Engineer: A binder for adenylate cyclase has to displace water from a site that mixes greasy side chains, charges and polar backbone, and make up for the hydrogen bonds that water supplied.

The target sequence is: MSFTSLLSSSPPQIISEDQFRQLEKIKTIGSTYMAASGLNDSTYDKEGRSHIRALADYAMRLMDQMKYINEHSFNNFKMKIGLNMGPVVAGVIGARKPQYDIWGNTVNVASRMDSTGVPERIQVTSDLYNVLNSYNYTLECRGLVKVKGKGEMQTYFLTGGPPSS

The starting minibinder, 90 residues long, is: MSEKQRRVREIAKELIEEYSEDLGEDADYEDYLDFRNNLVYEAQKKDPMVVNAVLNLIAGYLDGDDDDDDDLLLKELFASKDKDNAVLFI

Backbone model:
Amino acid sequence: MSFTSLLSSSPPQIISEDQFRQLEKIKTIGSTYMAASGLNDSTYDKEGRSHIRALADYAMRLMDQMKYINEHSFNNFKMKIGLNMGPVVAGVIGARKPQYDIWGNTVNVASRMDSTGVPERIQVTSDLYNVLNSYNYTLECRGLVKVKGKGEMQTYFLTGGPPSS
Amino acid sequence: MSEKQRRVREIAKELIEEYSEDLGEDADYEDYLDFRNNLVYEAQKKDPMVVNAVLNLIAGYLDGDDDDDDDLLLKELFASKDKDNAVLFI
């Protein structure tokens, strides 16, 4: 089983679960997978921020699934995940092969959180940290990370969901 | 094609030329992602019609088409200026 094969099966299978209904897969290209949440009025929760929390929960679920797969298949795949929040442009493009896609700076920075990330860690921006921390998610400060074209950015690692009371 | 449409198309071509300068023969997918996303970001600052023109020119360029009817390549385009969408990459 290859890492590319895993990205073609496990993320699409998990994102179909009801708790992740606010998320949409955007594309899988090679070893790259992209998803987003809250792209429609019916999936956007301005006050409760549930679409943001669902994406964070999804990222942690993917990390748990990778650990499970490694343990049960004698593999040692190490996944990096990058998260960001902000405005996007979304639409369908292409005359011959129409495809749904998203664009903008928010997408660039999310890609950079992945590419500058650390294996087995979920790197998030400070804006996303502020939201998740306000909902009692567990996060660890990483520090300043140099991001091409954006200067230095304060980033964090998402380490767990809200504690059970 | 109207005079405004021609002007919008010219602005879009200038943006594409400016941002494609560093795409070179060695560009990878991440470089392409930066290129297109930076283009859309900068086009949004100018005019929504420029965003549409940029995306249509990029789509036509990839299809090998020299088509002046940009509206046929984009069917739906949504901007979430006031929204905080969450985005994930692996």

Analyst: All the structures and binding effects here are computed, so experiments might show something different.

Engineer: Before I order the binder with p.Asn37Tyr + p.Phe89Trp, does that pair hurt binding?

Analyst: Yes, predicted binding suffers. Binder Asn37 hydrogen-bonds to target Asn108, while binder Phe89 nestles among target Met34, Val107 and Ala110. The variant cannot be placed reliably, so crowding by either larger ring is only a guess. The starting design stays.

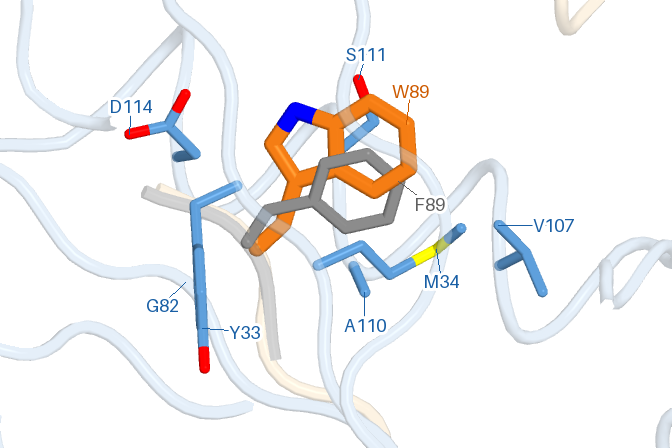
Here p.Phe89Trp appears with the old side chain gray, the new one orange, and target residues including Met34, Val107 and Ala110 blue. The close-ups each come from a single predicted structure, whose polar contacts are dashed; the text follows the consensus of the predictions, so the two can differ.

Engineer: Is p.Leu33Met + p.Asn85Pro a gain or a loss?

Analyst: A predicted gain, and both changes carry forward. Binder position 33 only grazes the target either way. In the binder's loop, Pro85 gives up hydrogen bonds to target Ser37 and Gly38 but meets Leu39. Proline may usefully stiffen that loop, though neither change is isolated.

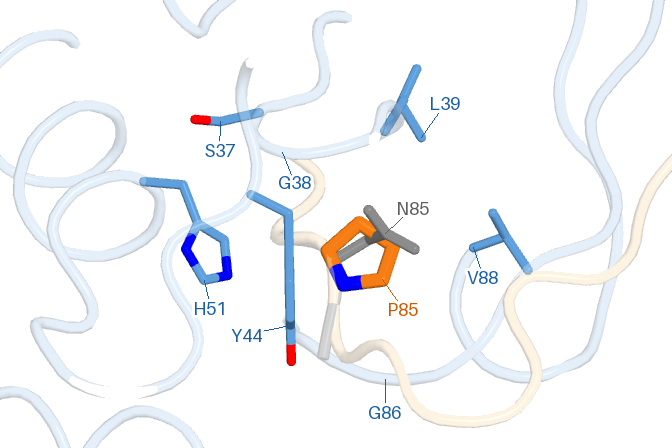
The p.Asn85Pro change is shown with target Ser37, Gly38, Leu39 and Gly86.

Engineer: Describe how predicted affinity responds to p.Asp66Pro.

Analyst: It holds steady. Neither residue makes lasting contact with the target from this binder loop, and Asp66 stays.

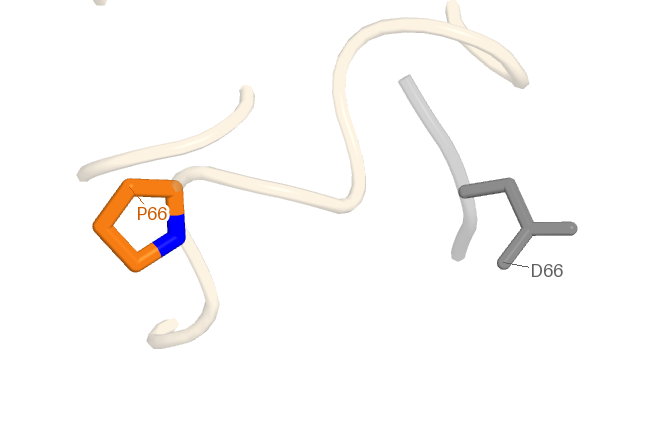
The p.Asp66Pro overlay has no target residue near enough to draw.

Engineer: Against the best design so far, is p.Tyr29Leu + p.Asn38Asp tighter or looser?

Analyst: Looser, by prediction. In the binder's second helix, Tyr29 rests against target Thr32, and Asn38 brushes target Asn108 and Lys150. No dependable arrangement emerges for the variant, so the contacts cannot assign blame.

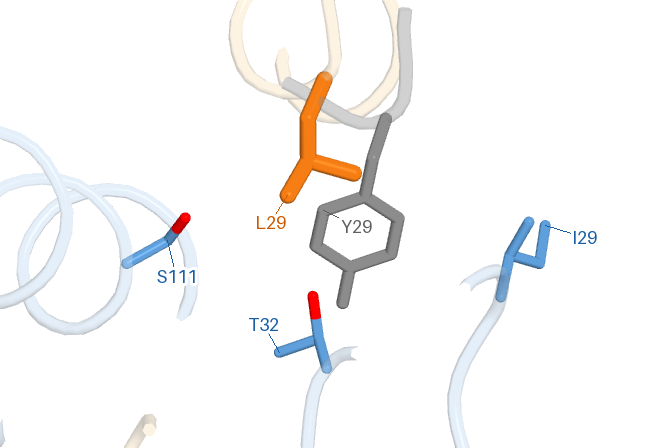
The p.Tyr29Leu change is shown with target Ile29, Thr32 and Ser111.

Engineer: What does p.Leu88Trp do to affinity?

Analyst: It reduces predicted affinity. Binder Leu88 points from a strand into a hydrophobic pocket lined by target Tyr33, Leu55, Tyr58, Ile81 and Leu83. Tryptophan still occupies it and keeps the backbone hydrogen bond to target Ala35, but contacts elsewhere disappear. Its bulk may shift how the binder sits.

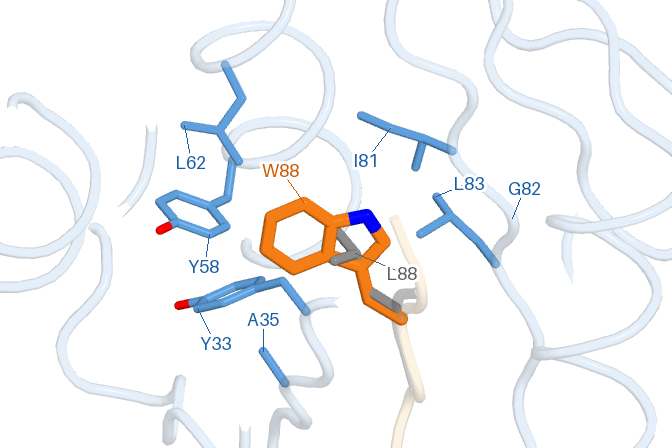
Target Tyr33, Tyr58, Ile81 and Leu83 appear around p.Leu88Trp.

Engineer: Before p.Gln44Ala goes on the order sheet, does it hurt binding?

Analyst: No, it greatly helps predicted binding and joins the best design so far. Both residues touch target Val89 from the second helix, so that contact doesn't explain it. Elsewhere, binder Asn37 gains contact with target Trp103 and a backbone hydrogen bond to Gly104, while some other hydrogen bonds go. Perhaps the small, helix-favoring alanine lets the helix settle better.

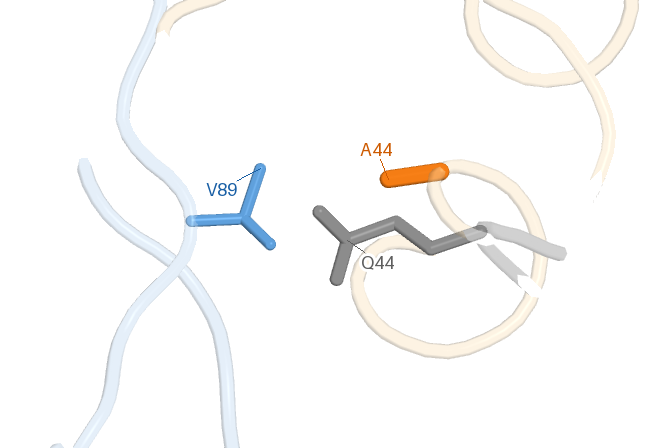
The p.Gln44Ala overlay includes target Val89.

Engineer: Would you call p.Pro85Tyr + p.Val87Lys a gain or a loss?

Analyst: Seemingly a loss, in the model. Binder Tyr85 loses proline's contacts with target Gly38 and Leu39. Binder Val87 fits against target Met34, Ile102 and Ala110, whereas lysine only skims the area. A charge probably suits that greasy patch poorly, but either change could be responsible.

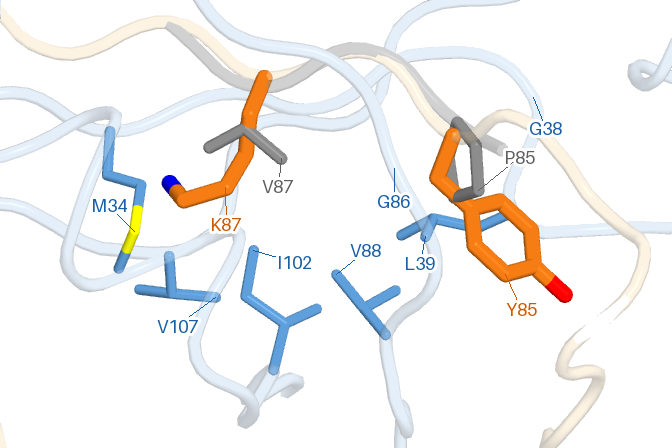
The p.Pro85Tyr + p.Val87Lys pair is shown with target Met34, Gly38, Leu39 and Ile102.

Engineer: How does predicted affinity move with p.Asp67Tyr?

Analyst: It rises, and the change is kept. Binder Asp67 has no stable partner on the target, but tyrosine reaches from the loop to lie against target Asp101 and hydrogen-bond with it and Trp103. Neighboring binder Asp66 also gains a salt bridge to target Lys27 and contact with Ile29, suggesting that the tyrosine anchors this loop.

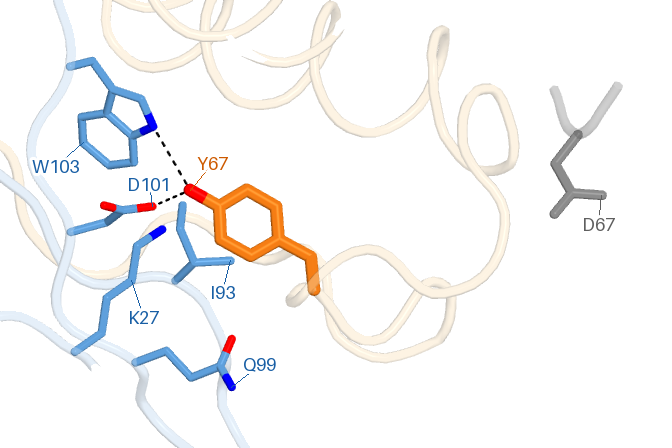
The p.Asp67Tyr overlay includes target Lys27, Asp101 and Trp103.

Engineer: Is p.Lys75Glu + p.Leu77Phe tighter or looser than that design?

Analyst: It is computed to be looser. In the binder's first strand, Glu75 keeps the backbone hydrogen bond to target Val92 but loses lysine's packing against Val92 and Gly94. Binder Phe77 only grazes target Val89, where leucine sits snugly. Backbone pairing alone may be insufficient here.

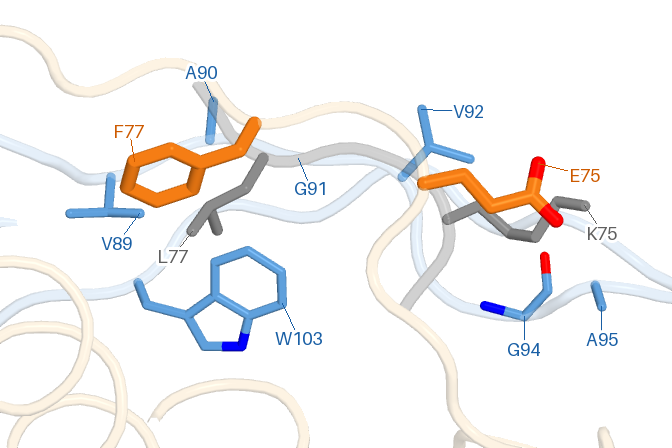
The p.Lys75Glu + p.Leu77Phe pair appears with target Val89, Val92 and Gly94.

Engineer: What does p.Tyr67His do to affinity?

Analyst: It lowers modelled affinity, so tyrosine stays. Histidine loses the hydrogen bonds to target Asp101 and Trp103, and binder Asp66 lets go of target Lys27, Ile29 and Gln99. Like aspartate, histidine may be too short to span the gap.

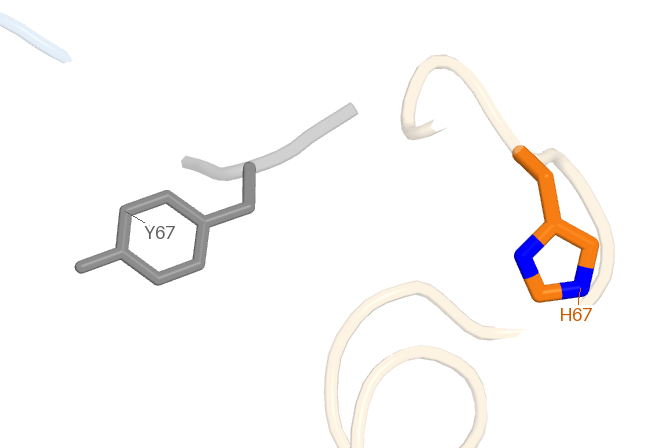
No target residue lies close enough to appear in the p.Tyr67His overlay.

Engineer: If I order p.Glu30Lys + p.Val40Ala, does binding suffer?

Analyst: Yes, predicted binding suffers badly. Binder Glu30 forms a salt bridge with target Arg112 and a hydrogen bond with Ser115. Lysine loses both, although it bonds to target Ser111. Binder Ala40 still touches target Trp103, as valine does. Placing a positive charge beside arginine is the likelier culprit, though this round cannot separate the two.

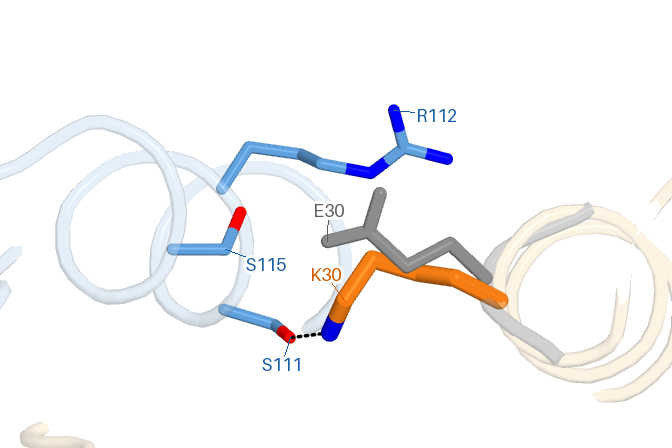
The p.Glu30Lys change is shown with target Ser111, Arg112 and Ser115.

Engineer: Is p.Ser80Ile a gain or a loss, in your view?

Analyst: A predicted wash, so serine stays. The binder loop loses its hydrogen bonds to target Val88, and isoleucine merely brushes Val89. A new contact between binder Phe78 and target Tyr100 might compensate.

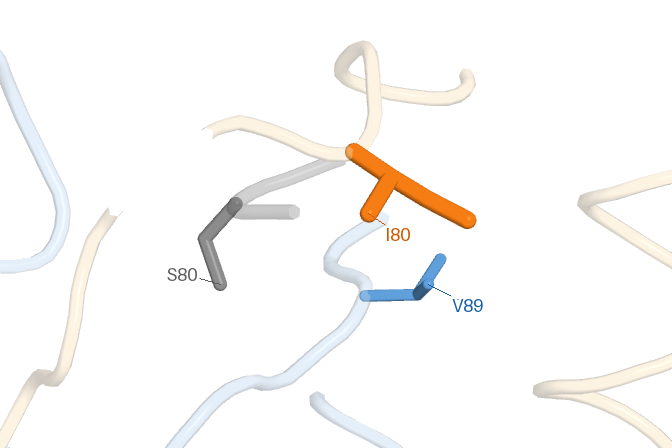
The p.Ser80Ile overlay includes target Val89.

Engineer: Describe the effect of p.Asp68Tyr + p.Glu76Gln.

Analyst: Predicted affinity falls. Binder Asp68 pairs with target Arg96, while tyrosine finds no lasting partner. Binder Gln76 keeps the backbone hydrogen bond to target Val92 but loses the packing there. Binder Asp71 picks up a salt bridge to that arginine, apparently without making up the difference.

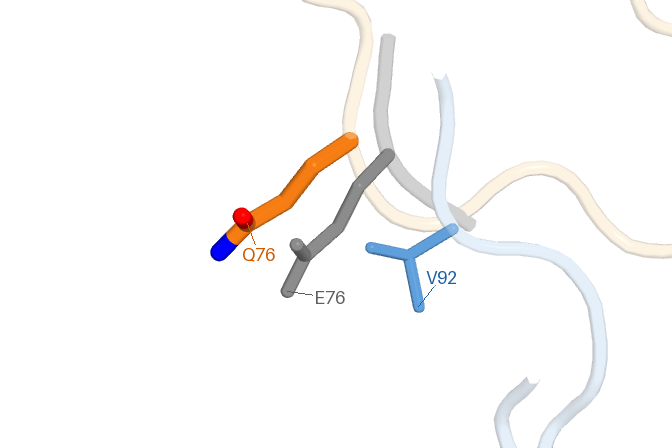
The p.Glu76Gln change appears beside target Val92.

Engineer: Relative to the best design so far, is p.Leu77Arg + p.Asp82Trp tighter or looser?

Analyst: Much looser, the model predicts. Binder Trp82 engages target Asp41 and Tyr44, where aspartate hardly reaches, but binder Arg77 loses leucine's close fit against target Val89. Both rounds replacing Leu77 weaken that contact and fare worse, which implicates it without isolating it.

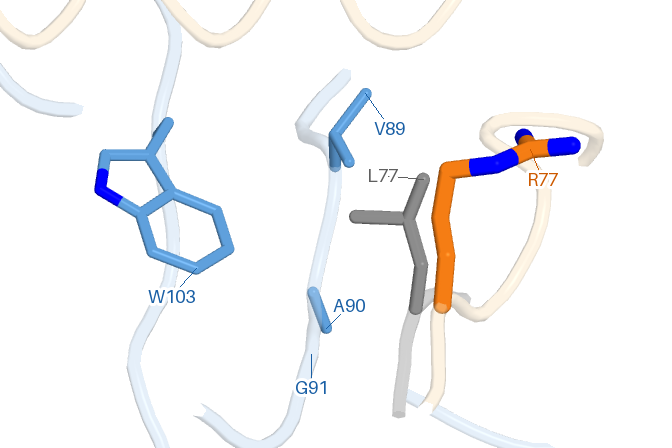
The p.Leu77Arg change is shown with target Val89, Ala90, Gly91 and Trp103.

Engineer: What does p.Asp84Gln + p.Ile90Leu do to affinity?

Analyst: It leaves predicted affinity about the same, and neither change is kept. Binder Gln84 preserves the backbone hydrogen bonds to target Tyr44 and His51. At the binder's tip, Leu90 still meets target Tyr33, Met79 and Ile81, trading Phe3 for Leu7.

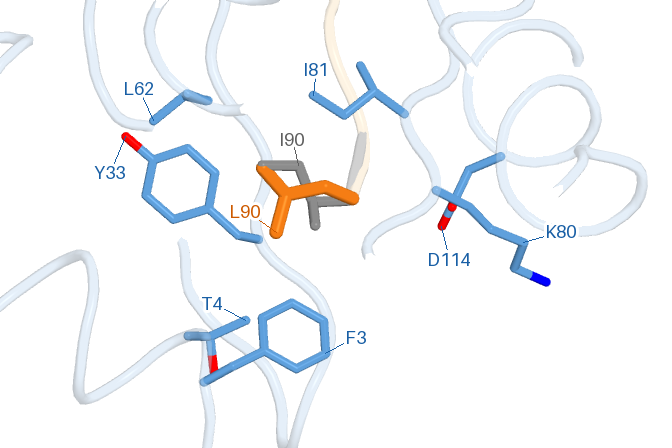
Target Phe3, Tyr33 and Ile81 appear around p.Ile90Leu.

Engineer: Which design comes out best overall?

Analyst: The one carrying p.Leu33Met + p.Gln44Ala + p.Asp67Tyr + p.Asn85Pro. It is predicted to bind far better than the start, with a confidently modelled interface.

Its sequence is: MSEKQRRVREIAKELIEEYSEDLGEDADYEDYMDFRNNLVYEAAKKDPMVVNAVLNLIAGYLDGDDYDDDDLLLKELFASKDKDPAVLFI

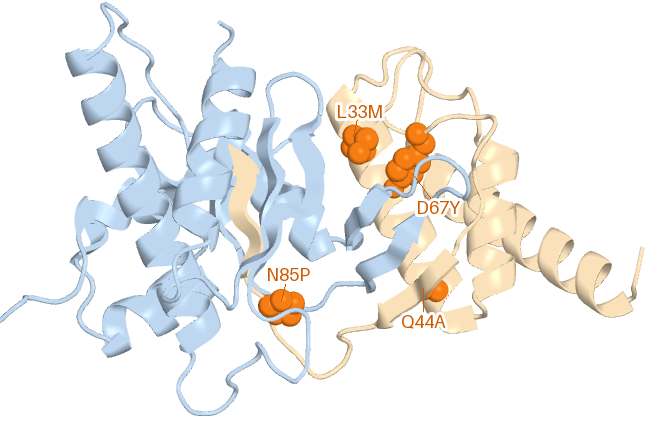
The final complex shows the target in pale blue and the binder in pale orange, with orange spheres for side chains that differ from the start.

Engineer: So what does this target want from a binder?

Analyst: The predictions favor binder strands that pair with the target's backbone and supply well-sized hydrophobic side chains: Leu77 against target Val89, then binder Val87, Leu88, Phe89 and either isoleucine or leucine at 90. On the binder's second helix, they favor a small alanine at 44 and, less certainly, an acid at 30 facing target Arg112 and asparagine at 37 beside target Asn108. In the binder's loops, they favor Tyr67 reaching target Asp101 and Trp103, and probably Asp68 near target Arg96. Binder Pro85 and Met33 are supported only as a pair.

They argue against tryptophan at binder position 88 and histidine at 67. From paired changes, they also caution against positive charge at 30 or 87, larger rings at 37 or 89, and replacing Leu77.